Our target is the bacterial peptide methionine sulfoxide reductase MsrB: MEKVIKSEQEWQEQLSPLAYQVTRKAATERAFTGEFWDHHATGIYHCVCCGTALFASDAKFDSGCGWPSYFRALNPANVRERADYTHGMTRTEILCNICDAHLGHVFPDGPPPTGLRYCINSAAMTFTPI

We start from this nanobody, numbered sequentially along its chain: QVQLQESGGGLVQAGGSLRLSCTTSGRTSKVSTISWFRQAPGEEREFVGAINWNVGSTTYADSVKGRFTISRDNAKNTFYLQMNSLKTEDTAVYYCAALEMGPKGSPKGIVYWGQGTQVTVSS

Predicted starting complex, target first:
């Protein structure tokens, strides 16, 4: 699969400072501060870097964690998993598989039908309302 | 700004096939994604599929996966929705849409919509 590759300067010019830190440097936005943690409009969430469709509103749920949460990705091939041992934790990092943007993490404590909770930074996404 | 025009809709029997076209024009330099949506009478508009403008990766709603395919020509001016094994439930107005990434510092992109094309699947 072809990937979107840009220099760090190109990403910095394209992205807000927070989106750059989150997607390119794996920072985490503060809980309850992002655009989408309490967002309920119908639509599609896209990678803020490359525009790839990642999640749909029909998979979004209120987890109470302070970040937008989804019980599945629209297309598993559009996300990539990687083990993450930072901050004294064992977590599964979720990246955009097209541009390697850091998105957030996935946890096995989610609701049916998948049992998964994709916990995603709002700053890593942009939204298309439908 | 980008402009979109759908074509190729019509009447088709269940089990049949139809190909929709989405022709893009105007300024496309900010377009990141071309998507297809549909809306049946009395229902909310629903996602059908998307294609990444730059790399051509595709994503589909579960209801159409395996039956519908999005593609583009080499000039990147026209995108297609090939619809196979059509069902009466696929009857809807189909829209293409372009996502432009918003200005630096904006958390939301800008979406431009086509006017739609009617697909009717008879039993």

Every structure and binding effect here is computed rather than measured.

## Variant 1: V111->R

Swap in V111->R, in CDR3, and predicted binding stays about the same. Valine rests against target T128. Arginine keeps that contact and adds hydrogen bonds to T128 and the backbone of target P129. Perhaps the cost of immobilizing a long, charged side chain cancels the gain. The start remains the running best.

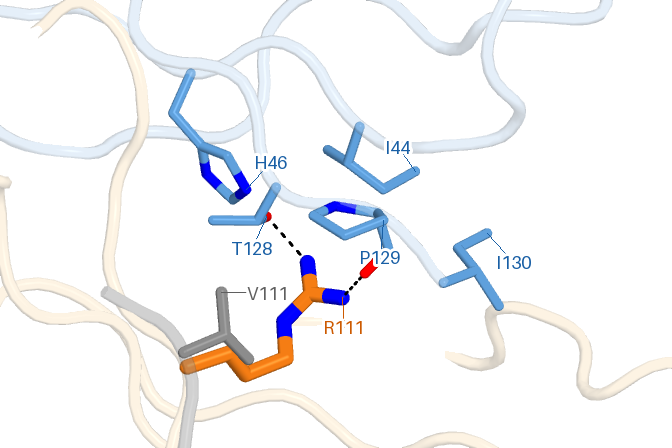
V111->R near target T128 and P129, with the old side chain gray, the new one orange and target residues blue. Only one of the repeated predictions is pictured each time, with dashes for its possible hydrogen bonds; the text goes by what most predictions agree on, which may be fewer bonds.

## Variant 2: P107->G

With P107->G, also in CDR3, modelled binding improves. Proline sits against target E35, and its backbone hydrogen-bonds to target T126. Glycine only grazes the surface, and binder K104 loses contacts too, so the contacts don't explain the gain. A more flexible loop may relieve strain. We carry G107 forward.

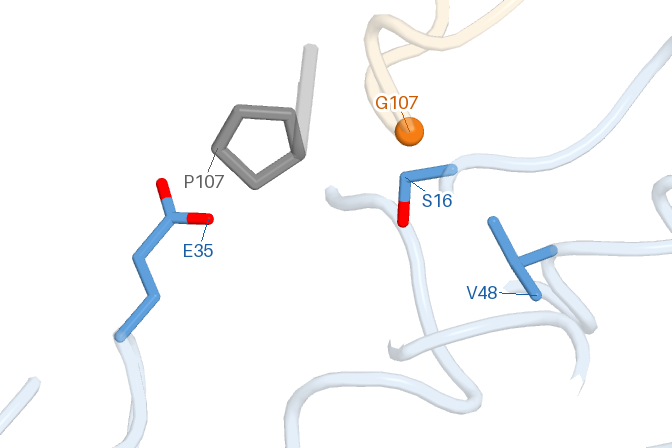
P107->G beside target S16, E35 and V48.

## Variant 3: V111->R

V111->R, now alongside G107, likely disfavors complex formation strongly. Again, arginine adds hydrogen bonds to target T128 and P129, where valine simply leans on T128. Those bonds don't account for the loss, but notice that the edit's effect depends on what occupies binder position 107.

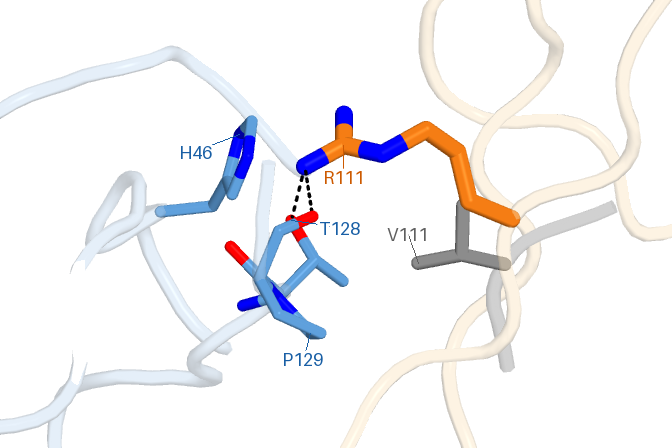
V111->R with target H46, T128 and P129.

## Variant 4: G107->S

Swap in G107->S and we get a weaker predicted binder. Where glycine hardly touches, serine hydrogen-bonds to target E35 and, through its backbone, to target T126 and F127. Glycine now outranks two residues that make more contact, which suggests that backbone freedom matters more here.

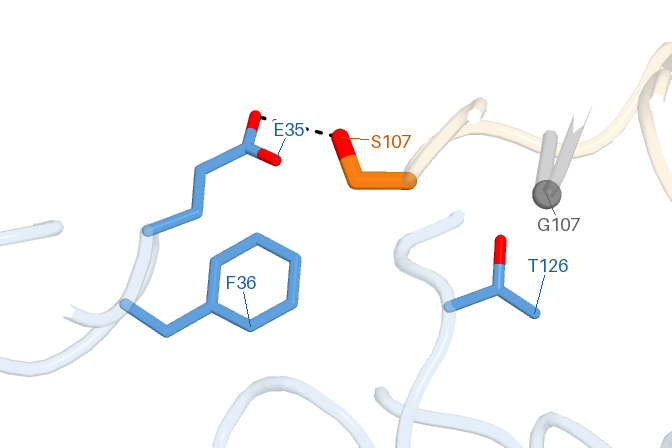
G107->S near target E35, F36 and T126, with the old binder laid onto the new pose.

## Variant 5: G109->Q

With G109->Q, in CDR3, computed binding weakens sharply. Glycine's backbone hydrogen bond to target T126 gives way to a side-chain bond and packing, and binder M101 loses contact with target V48. The added bulk may push the loop out of place.

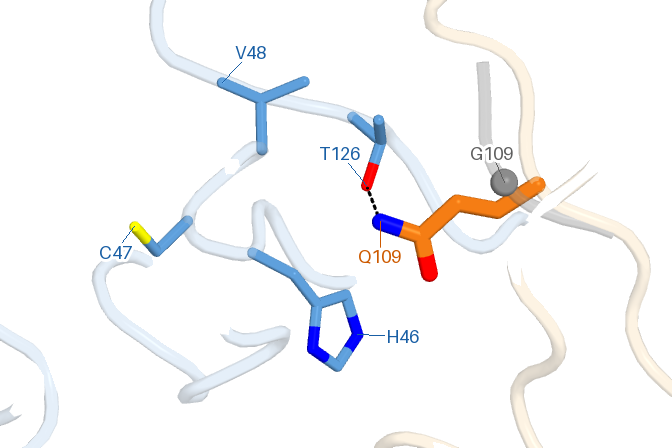
G109->Q beside target H46, V48 and T126.

## Variant 6: S32->A and T59->D

Together, S32->A in CDR1 and T59->D in CDR2 likely disfavor complex formation heavily. No reliable bound structure emerges, so we reason from the old contacts. S32 only brushes target C50 and G51, while T59 lies against target L74 and N75 and hydrogen-bonds to N78. A charge beside that leucine could be costly, though we can't separate the edits.

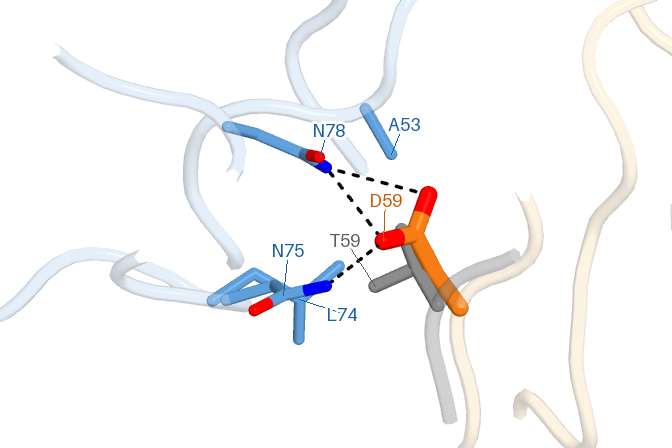
T59->D among target A53, L74, N75 and N78.

## Variant 7: M101->L and V111->Y

Swap in M101->L and V111->Y, both in CDR3, and the binder is predicted to end up weaker. Position 101 shifts from target V48 to C50 and G51. Tyrosine keeps valine's contact with target T128 and adds a hydrogen bond to target H46. This variant alone can't tell us which edit is responsible.

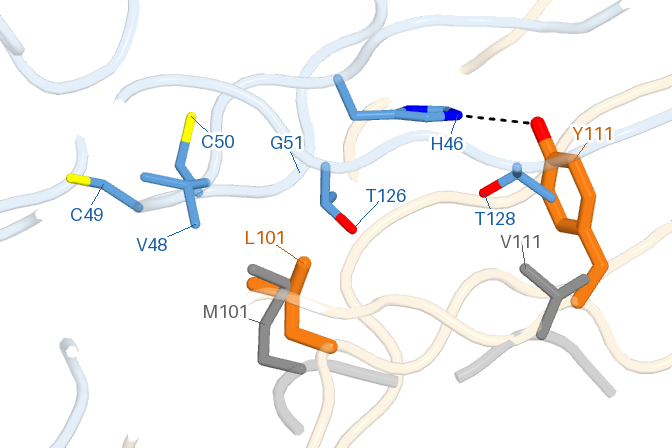
M101->L and V111->Y with target H46, V48, C50, G51 and T128.

## Variant 8: V55->K

With V55->K, in CDR2, predicted binding falls steeply. Valine nestles against target E2, so you might expect a salt bridge from lysine, but the complex can't be modelled with confidence. Possibly a compact nonpolar group fits better, or nearby target K3 repels the charge.

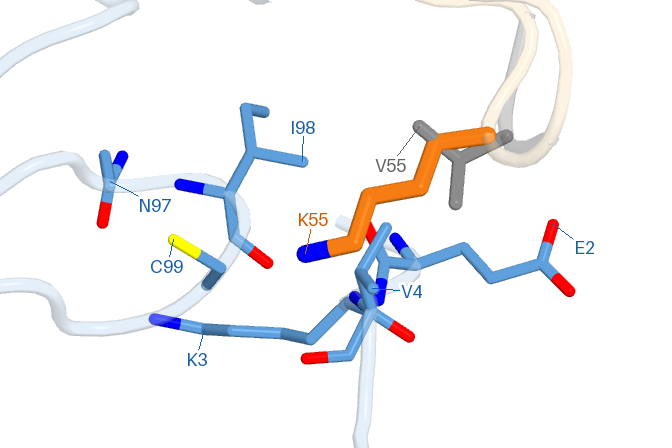
V55->K laid onto the earlier design's pose, near target E2, K3 and V4.

## Variant 9: T33->H and K104->N

Pairing T33->H in CDR1 with K104->N in CDR3 likely works strongly against complex formation. Beforehand, T33 hydrogen-bonds to the backbone of target G51, and K104 touches target E13. Afterward, the binder's placement is uncertain. Histidine may be too large for threonine's spot, but either edit could contribute.

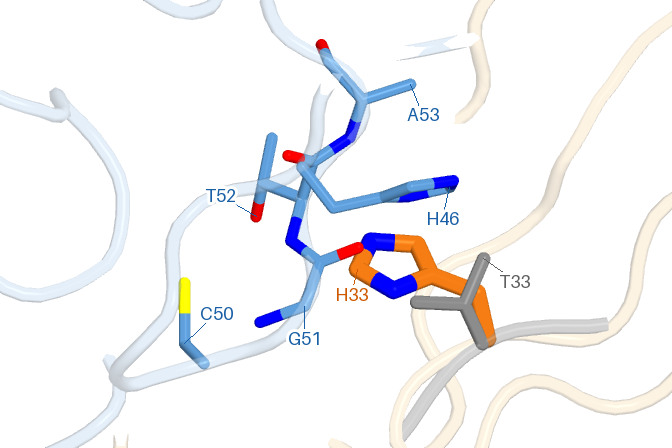
T33->H laid onto the earlier design's pose, near target C50, G51 and T52.

## Variant 10: M101->L

Swap in M101->L alone and we have a stronger predicted binder. Leucine keeps methionine's contact with target V48 and also reaches C50. Its branched, less flexible side chain plausibly fits this nonpolar patch better. L101 joins G107 in the running best, and variant 7's loss now points to V111->Y, at least in that pairing.

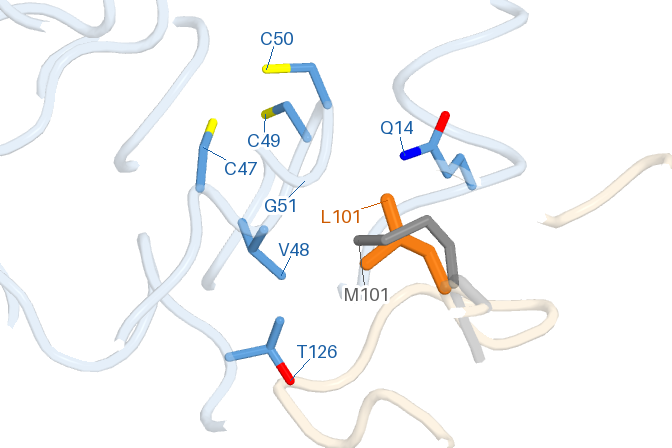
M101->L beside target V48, C50 and T126.

## Variant 11: S32->Q and V55->H

With S32->Q and V55->H, modelled binding weakens greatly. Glutamine presses on target C50 and G51, which serine only skims, and hydrogen-bonds to the backbone of target C49. Histidine keeps target E2 but trades K3 and V4 for M1 and I98. Meanwhile, binder L101 loses target C50. The larger residues may displace better packing, though neither is tested alone.

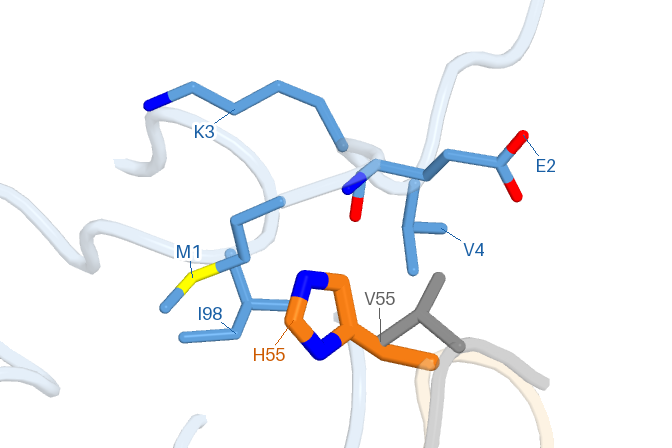
V55->H with target M1, E2, K3, V4 and I98.

## Variant 12: T59->Y and K104->H

T59->Y with K104->H likely disfavors complex formation by a wide margin, and leaves no trustworthy structure to inspect. In the running best, K104 scarcely meets the target, whereas T59 contacts target L74 and hydrogen-bonds to N78. Crowding by tyrosine is the natural suspect, but that remains an inference.

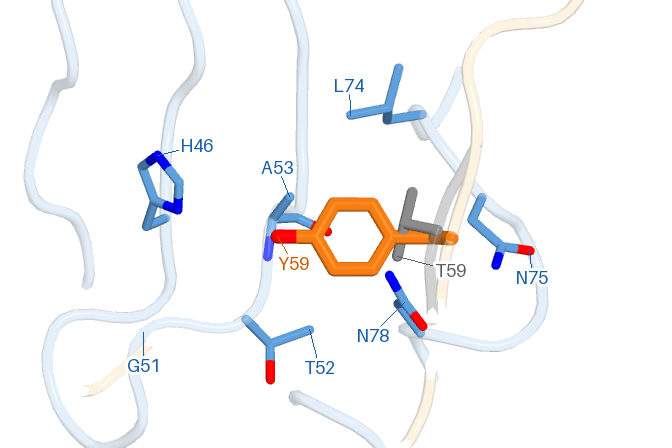
T59->Y laid onto the earlier design's pose, near target L74, N75 and N78.

## Variant 13: V111->R

Swap in V111->R with both G107 and L101 present, and the binder is expected to be far weaker. Arginine again supplements valine's packing with hydrogen bonds to target T128 and P129, but binder T33 loses its bond to target G51. Accommodating arginine may disturb the fit elsewhere.

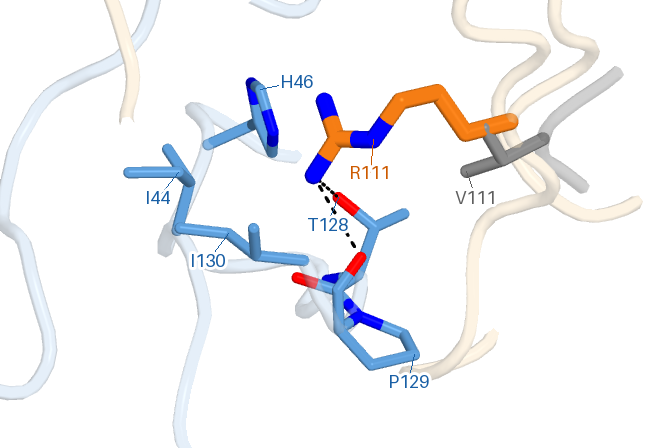
V111->R near target I44, T128, P129 and I130.

## Variant 14: T58->Q and P103->M

With T58->Q in CDR2 and P103->M in CDR3, predicted binding improves. Position 58 only brushes target N75, before and after. Proline grazes target Q14, and methionine finds no lasting contact. These contacts don't explain the gain, and we can't credit either edit alone. Both are carried forward.

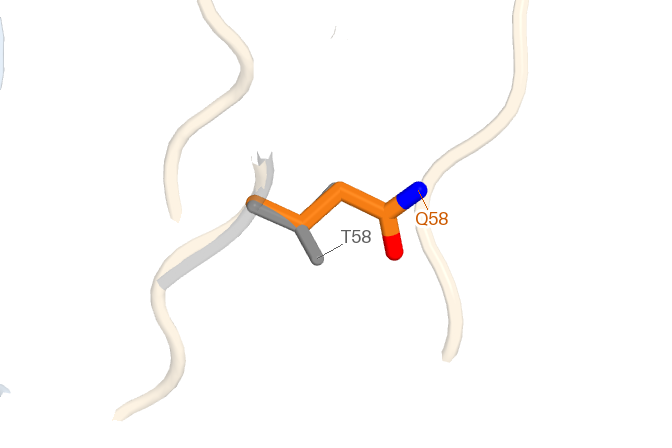
T58->Q, with no target residue close enough to be drawn.

## Variant 15: T33->W

T33->W likely makes complex formation much less favorable, and no dependable bound arrangement appears. Threonine's small side chain hydrogen-bonds to the backbone of target G51. Tryptophan, like histidine earlier, removes that hydroxyl and probably finds too little room for a ring.

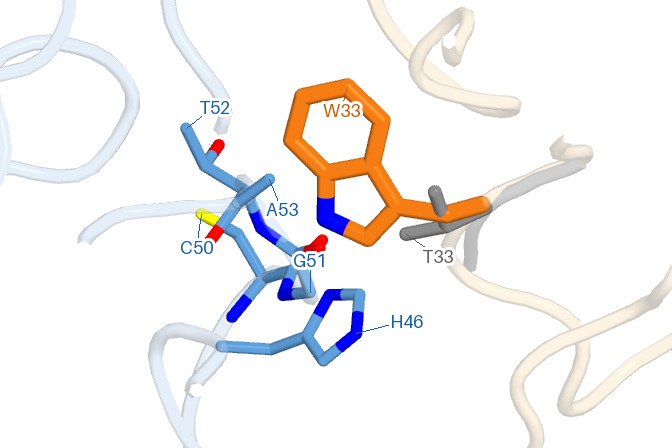
T33->W laid onto the earlier design's pose, near target H46, G51 and T52.

## Variant 16: T59->K

Swap in T59->K and the computed result is a far weaker binder, with no clear placement on the target. Threonine offers a methyl group for target L74 and a hydroxyl for target N78. Lysine, aspartate and tyrosine all lack that compact combination, which may be why every variant carrying one here fares poorly.

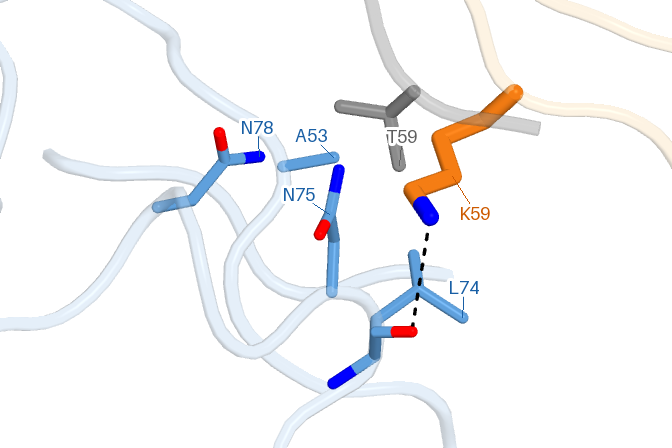
T59->K among target A53, L74, N75 and N78.

## The overall best

Variant 14 ranks highest, carrying T58->Q, M101->L, P103->M and P107->G. It is predicted to bind far better than the start, with a confidently modelled interface.

Here is its sequence: QVQLQESGGGLVQAGGSLRLSCTTSGRTSKVSTISWFRQAPGEEREFVGAINWNVGSQTYADSVKGRFTISRDNAKNTFYLQMNSLKTEDTAVYYCAALELGMKGSGKGIVYWGQGTQVTVSS

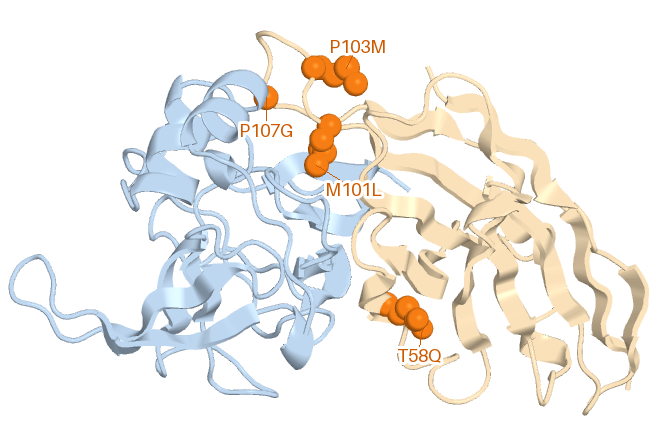
The final complex, with the target pale blue, the binder pale orange and side chains that differ from the start as orange spheres.

So what does MsrB want from a binder? The predictions favor nonpolar packing supported by a few polar anchors. Framework F37 and F47 together cover target I44, L74, T128 and I130. In CDR3, L99 lies against target H46, G51 and T126, and K108 forms a salt bridge with target E35. None of these four is varied here.

Among the tested binder positions, the predictions favor small hydrogen-bonding threonines at 33 and 59, compact valines at 55 and 111, and leucine at 101, against target C50. They favor glycine at 107 and 109, probably for flexibility and a close approach to target T126, and Q58 with M103 as a pair.

They argue against rings at 33, bulk or charge at 55 and 59, and large residues at 111 once G107 is present. And be wary of choosing an edit just for its extra hydrogen bonds: on this surface, those often come with weaker predicted binding.